The starting design was a 94-residue helical minibinder against a secreted protein from Streptomyces, possibly a single domain of it.

Target sequence: MKNRDEVETVIKELREALARAGIILPSLGLDPVSYAHRTMPPLVELGRCNMDTARRLAKALGER

Starting binder: SKSEEDLTEEELEEIEKFIKRIEKALEKLIDALVKLRAKAGKPTKKFKANLKAEARTLVRNIRSSLKQVGPEEADKELHIEASKERIINFAKNQ

Predicted structure:
């Protein structure tokens, strides 16, 4: 419950960081079930992406 | 975490009723988003199809999760708003 603003902030930060690397995860967002259930820690849904996007992500993480 | 425990028939009915409520809310949202896109002069056929497909995937995942967690502890209004936000954000990338 009290972590809802935090998960939204984390998602925004992640989306912005990915965008700086030229990566768009179109289904990235909050997980509605964990967001709505008070006893669950909030989860971030990354969604599915194609192999090209996954390769770009791996390269971006490896260059650091 | 996953539970192998079966839900009661009443719990399954409650889940399905809530799922139908989510589906109706998302359908209404998608129709509104399609109208806005059309008003902006953009093609809508593929856009609508993509939003519908994403909503079906989201609903499938929600149904699976609710069967594991159970329906009773959910803030239903917050859940619906979160589901809508998923579709809105997806639509921004279409």
């Amino acid at each position: 419950m009290k972590n809802r603003d935090e998960v939204e902030t984390v998602i925004k930060e992640l989306r912005e960081a990915l965008a700086r690397a030229g990566i768009i995860l179109p289904s990235l967002g909050l997980d509605p079930v964990s967001y709505a259930h008070r006893t669950m820690p909030p989860l971030v849904e990354l969604g599915r992406c194609n192999m090209d996007t996954a390769r770009r992500l791996a390269k971006a993480l490896g260059e650091r | 975490s996953k539970s192998e425990e079966d839900l009661t028939e009443e719990e399954l009915e409650e889940i399905e009723k809530f799922i139908k409520r989510i589906e109706k809310a998302l359908e209404k949202l998608i129709d509104a988003l399609v109208k806005l896109r059309a008003k902006a002069g953009k093609p809508t056929k593929k856009f609508k199809a993509n939003l519908k497909a994403e909503a079906r995937t989201l609903v499938r995942n929600i149904r699976s999760s609710l069967k594991q967690v159970g329906p009773e502890e959910a803030d239903k209004e917050l859940h619906i708003e979160a589901s809508k936000e998923r579709i809105i954000n997806f639509a921004k990338n279409q």

The binder met the target with its second and third helices and the loop between them. Helix 2 lay across target P32 and V33, the loop ran beside target A36 and H37, and helix 3 stretched from that patch to an extended target loop bearing I24, P26, S27 and L30. All structures and binding outcomes here were computed, not measured. Each mutant carried substitutions in the binder and was compared with the current lead, initially the starting design.

## Mutant 1: L66D and A82E

Together, L66D and A82E were predicted to be very harmful, leaving no reliable binding pose. Binder L66 had made no steady target contact, whereas A82 had nestled against target L30, P32 and Y35. A larger, charged side chain probably suited that nonpolar patch badly, although D66 could also have disturbed the binder's fold.

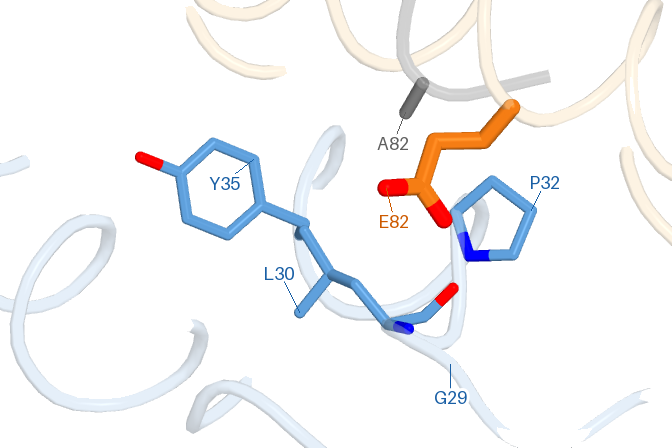
A82E near target G29, L30, P32 and Y35, with the old side chain gray, the new one orange and target residues blue. These views use one predicted model apiece and draw its polar contacts as dashes; the text counts only contacts that most of the models share.

## Mutant 2: N61K

N61K gave a poorer predicted binder and was set aside. In helix 2, the asparagine had lacked a lasting target contact, while the lysine formed a salt bridge with target E45. That apparent gain did not explain the decline.

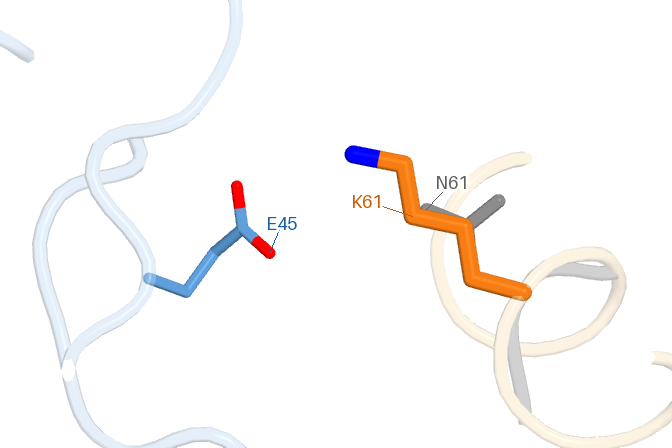
N61K beside target E45.

## Mutant 3: L66M and H79F

Pairing L66M with H79F was computed to be strongly unfavorable, and the binder could no longer be placed with confidence. Binder H79, unlike L66, had rested on target P32, V33 and A36. Phenylalanine may have crowded that surface, but its effect was not isolated.

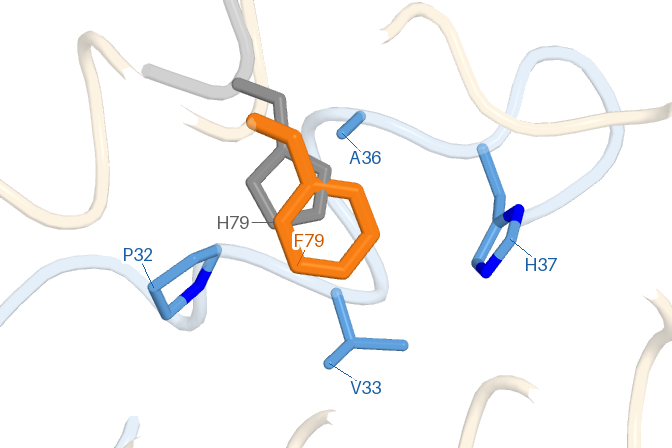
H79F with target P32, V33, A36 and H37.

## Mutant 4: E54H and E85N

E54H with E85N made a far poorer predicted binder, with no dependable pose. Binder E54 had hydrogen-bonded to target S27, and binder E85 had sat near the like-charged target E8. Any relief of that repulsion was apparently outweighed, perhaps by losing the carboxylate at 54.

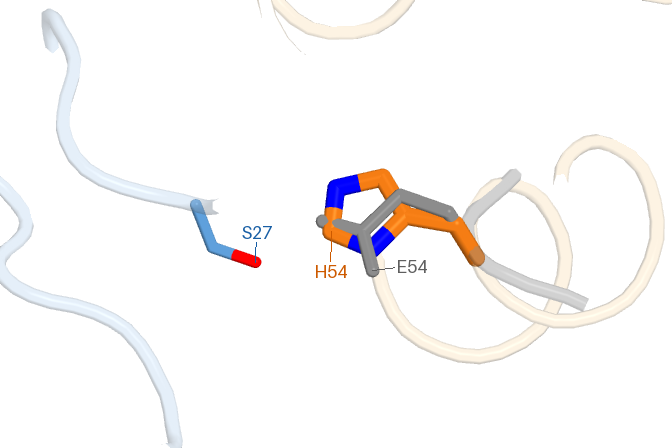
E54H next to target S27.

## Mutant 5: F90Y and N93S

F90Y and N93S were jointly predicted to be very harmful, and the complex became uncertain. Near the end of helix 3, F90 had leaned on target P26, and N93 on target I24 and P26. An added hydroxyl or a shorter side chain could have weakened this nonpolar packing.

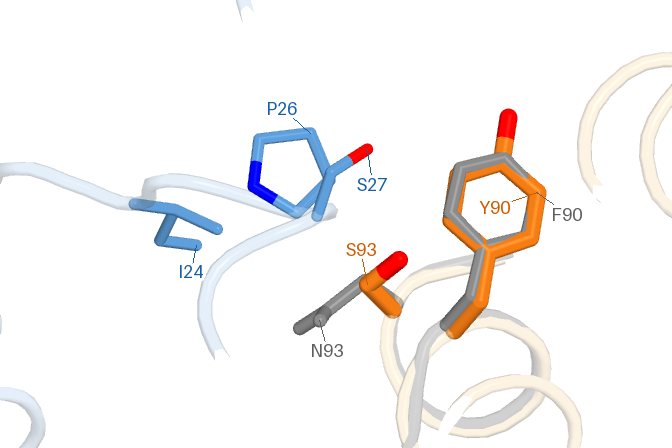
N93S and F90Y laid onto the earlier design's pose, with target I24, P26 and S27.

## Mutant 6: S83I and F90N

The combination of S83I and F90N was computed to be highly unfavorable. No convincing pose emerged. Binder S83 had only grazed target P32, while binder F90 had covered target P26. Aromatic rings pack well on proline, so losing the ring was a plausible cause, as was added bulk at 83.

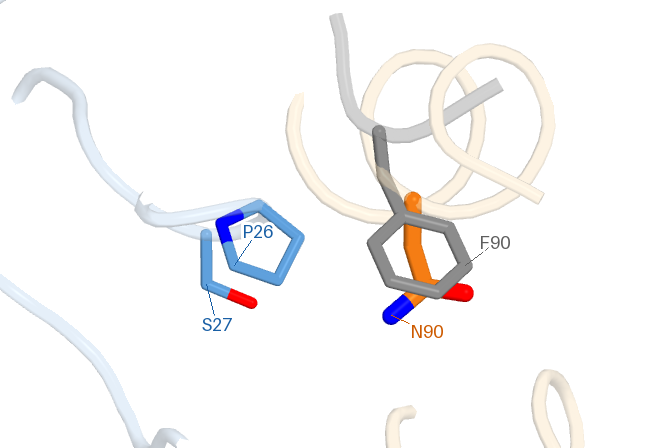
F90N alongside target P26 and S27.

## Mutant 7: R86W and N93Q

A much poorer predicted binder, with no trustworthy placement, resulted from R86W plus N93Q. Binder R86 had hydrogen-bonded to the backbone of target S27 and L30 and touched target G29, P32 and E45. Tryptophan probably could not reproduce those bonds, though the change at 93, beside target I24 and P26, confounded the comparison.

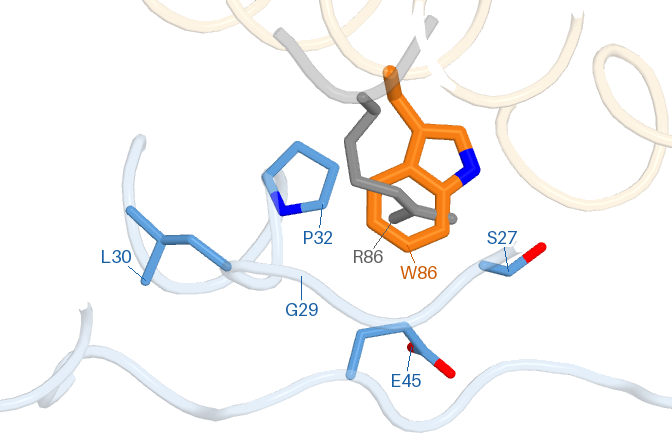
R86W among target S27, G29, L30, P32 and E45.

## Mutant 8: D75Y

D75Y alone was predicted to be very harmful and left the binding mode unresolved. In the binder's loop, D75 had shared a backbone-to-backbone hydrogen bond with target A36. Since that bond did not involve the side chain, aspartate may have served to shape the loop or stabilize the start of helix 3.

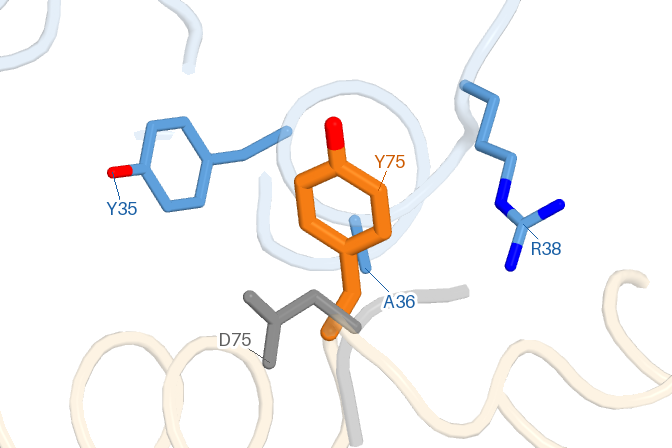
D75Y near target Y35, A36 and R38.

## Mutant 9: A74R and F90M

A74R combined with F90M was computed to be strongly unfavorable, yielding no reliable complex. Binder A74 had brushed target A36 and H37, where a long, charged arginine may have fitted poorly. Methionine also removed the ring that had faced target P26, so either substitution could have been responsible.

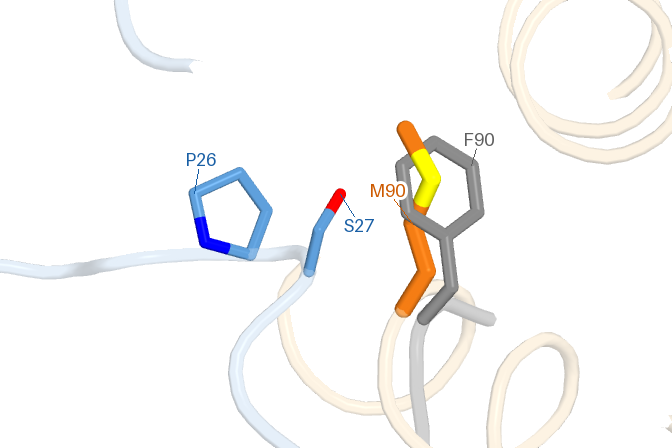
F90M with target P26 and S27.

## Mutant 10: D75G

D75G produced a far poorer predicted binder whose position was uncertain. Glycine could in principle keep the backbone bond to target A36, but it adds flexibility. With both tyrosine and glycine faring badly, the loss of aspartate seemed a likelier cause than crowding.

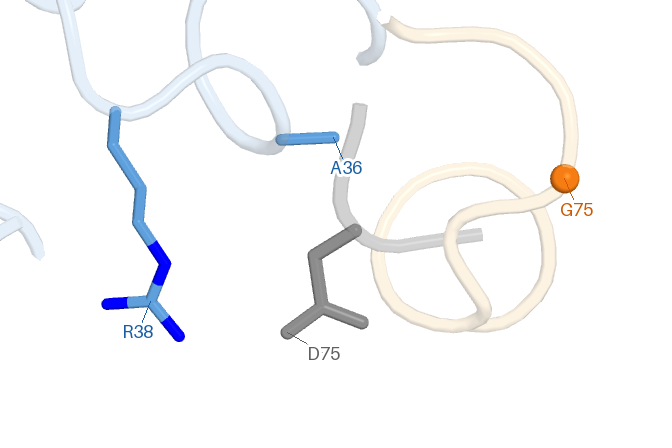
D75G overlaid on the earlier design's pose, with target A36 and R38.

## Mutant 11: E54K

The charge reversal E54K was predicted to be very harmful, with no credible pose remaining. Glutamate had hydrogen-bonded to target S27, and a charged lysine side chain cannot accept such a bond. This suggested that an acceptor or a negative charge mattered here.

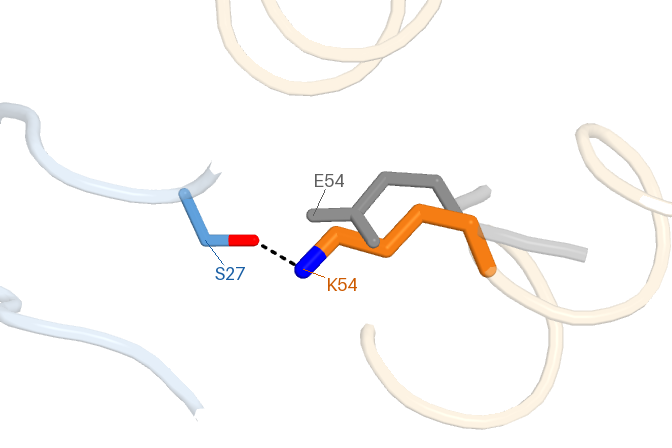
E54K beside target S27.

## Mutant 12: A40E and A53S

A40E and A53S together were computed to be unfavorable, so the starting design remained the current lead. Neither position, in helices 1 and 2 respectively, touched the target steadily before or after. Binder L78 lost its packing on target R4, but the contacts did not reveal why.

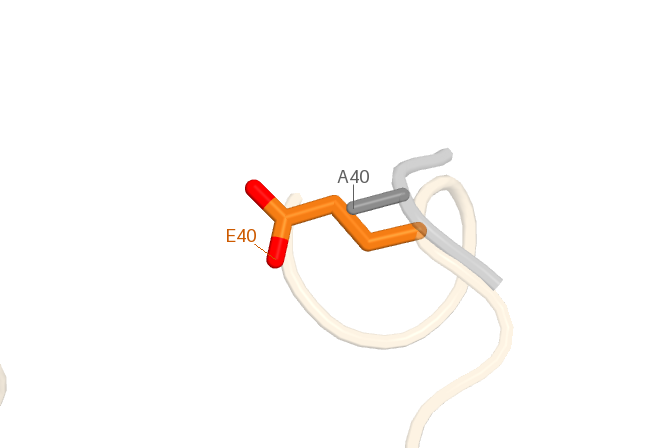
A40E, with no target residue close enough to draw.

## Mutant 13: A74V and N93Q

A74V with N93Q was predicted to be helpful, and this mutant became the current lead. Valine packed against target A36 and H37, which alanine had only skimmed, while glutamine kept the contacts with target I24 and P26. Binder L78 gained target A36, and binder I62 lost target V33. Fuller nonpolar packing at 74 was a plausible explanation, though neither substitution was tested alone.

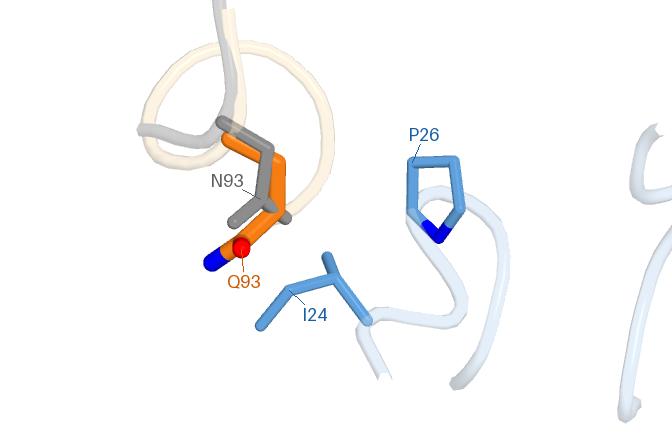
N93Q with target I24 and P26.

## Mutant 14: V69I and L78I

V69I plus L78I was predicted to be harmless but of no clear benefit, and was not kept. Binder residue 69 traded target H37 for V33 and M40, while binder residue 78 stayed on target R4, Y35 and A36. Binder I62 regained target V33. These similar aliphatic side chains seemed to redistribute the packing without improving it.

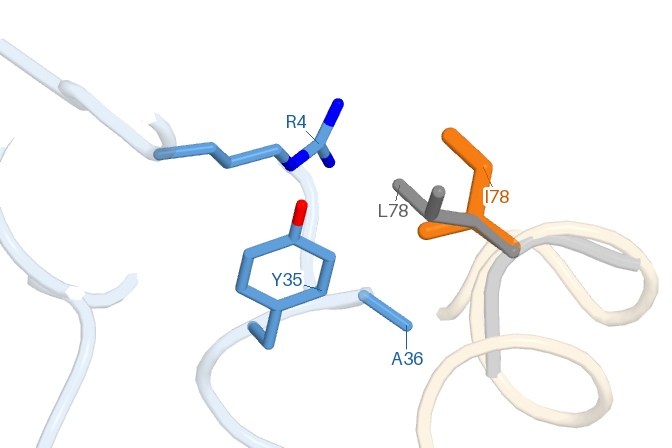
L78I near target R4, Y35 and A36.

## Mutant 15: N61K

N61K, now added to the design carrying V74 and Q93, gave a better predicted binder and was carried forward. Lysine again formed a salt bridge with target E45 where asparagine had no steady partner, and binder V69 gained packing on target V33. The same bridge had accompanied a decline in mutant 2, so its value apparently depended on the surrounding interface.

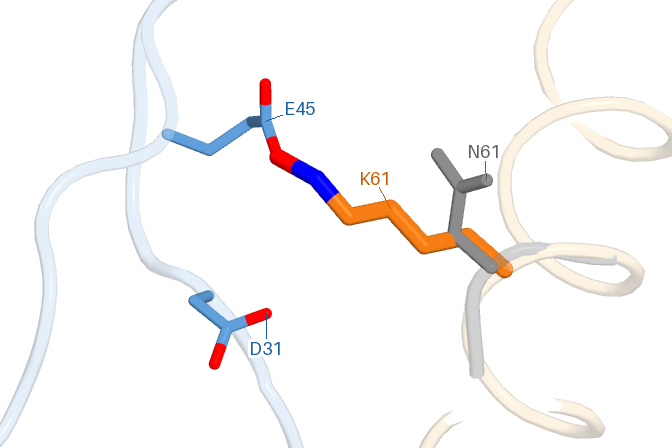
N61K with target D31 and E45.

## Mutant 16: N50L and H79V

N50L together with H79V was computed to be favorable, and both joined the current lead. Binder position 50 made no steady target contact in either form. Valine kept histidine's packing on target P32 and A36 but not V33. Binder I62 picked up target P32 and V33, binder A82 gained target L30, and binder V69 lost target V33. A smaller residue at 79 may have let its neighbors settle closer, though leucine could also have stabilized helix 2.

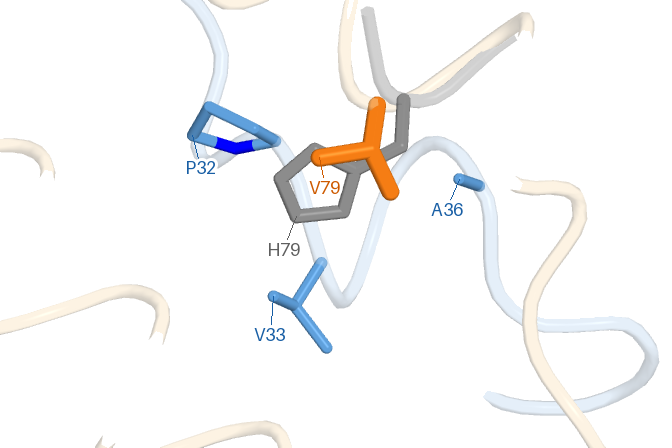
H79V alongside target P32, V33 and A36.

## Mutant 17: R86E

R86E was predicted to be very harmful and was discarded. Glutamate retained packing on target G29 and L30 and a hydrogen bond to the L30 backbone, but lost the bond to target S27 and the contact with target E45. Binder A82 also slipped off target L30. Repulsion from E45 probably compounded the reduced hydrogen bonding.

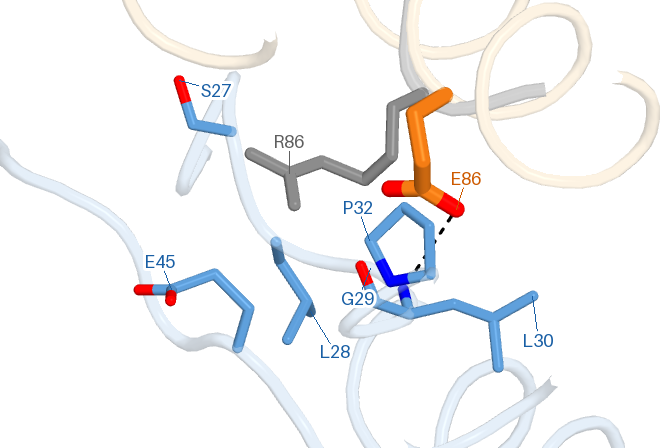
R86E among target S27, L28, G29, L30, P32 and E45.

## The final design and the target's preferences

Mutant 16 was the best design overall, a far better predicted binder than the start, with a confidently modelled interface. It carried N50L, N61K, A74V, H79V and N93Q.

Final binder: SKSEEDLTEEELEEIEKFIKRIEKALEKLIDALVKLRAKAGKPTKKFKALLKAEARTLVRKIRSSLKQVGPEEVDKELVIEASKERIINFAKQQ

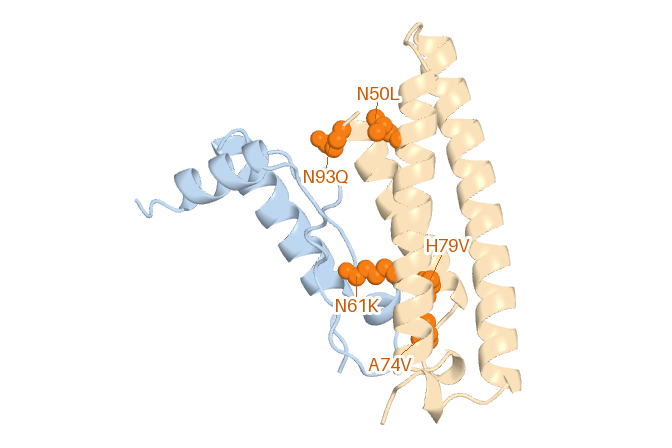
The whole final complex, with the target pale blue, the binder pale orange and side chains that differ from the start as orange spheres.

The predictions favored a nonpolar center over target L30, P32, V33, A36 and H37, supplied by binder L58, I62, V69 and L78 and the compact V74, V79 and A82. Around it, they favored binder E54 for bonding to target S27, R86 for gripping the target's loop backbone, and D75 in the connecting loop. Binder F90 and Q93 covered the patch at target I24 and P26, although F90 was only ever replaced alongside another residue. Lysine at 61, opposite target E45, helped only once V74 and Q93 were present.

The clearest changes to avoid, by these predictions, were charge reversal at binder 54 or 86 and loss of aspartate at 75. With less certainty, the paired substitutions also argued against large charged residues at 74 or 82, phenylalanine at 79, and giving up phenylalanine at 90.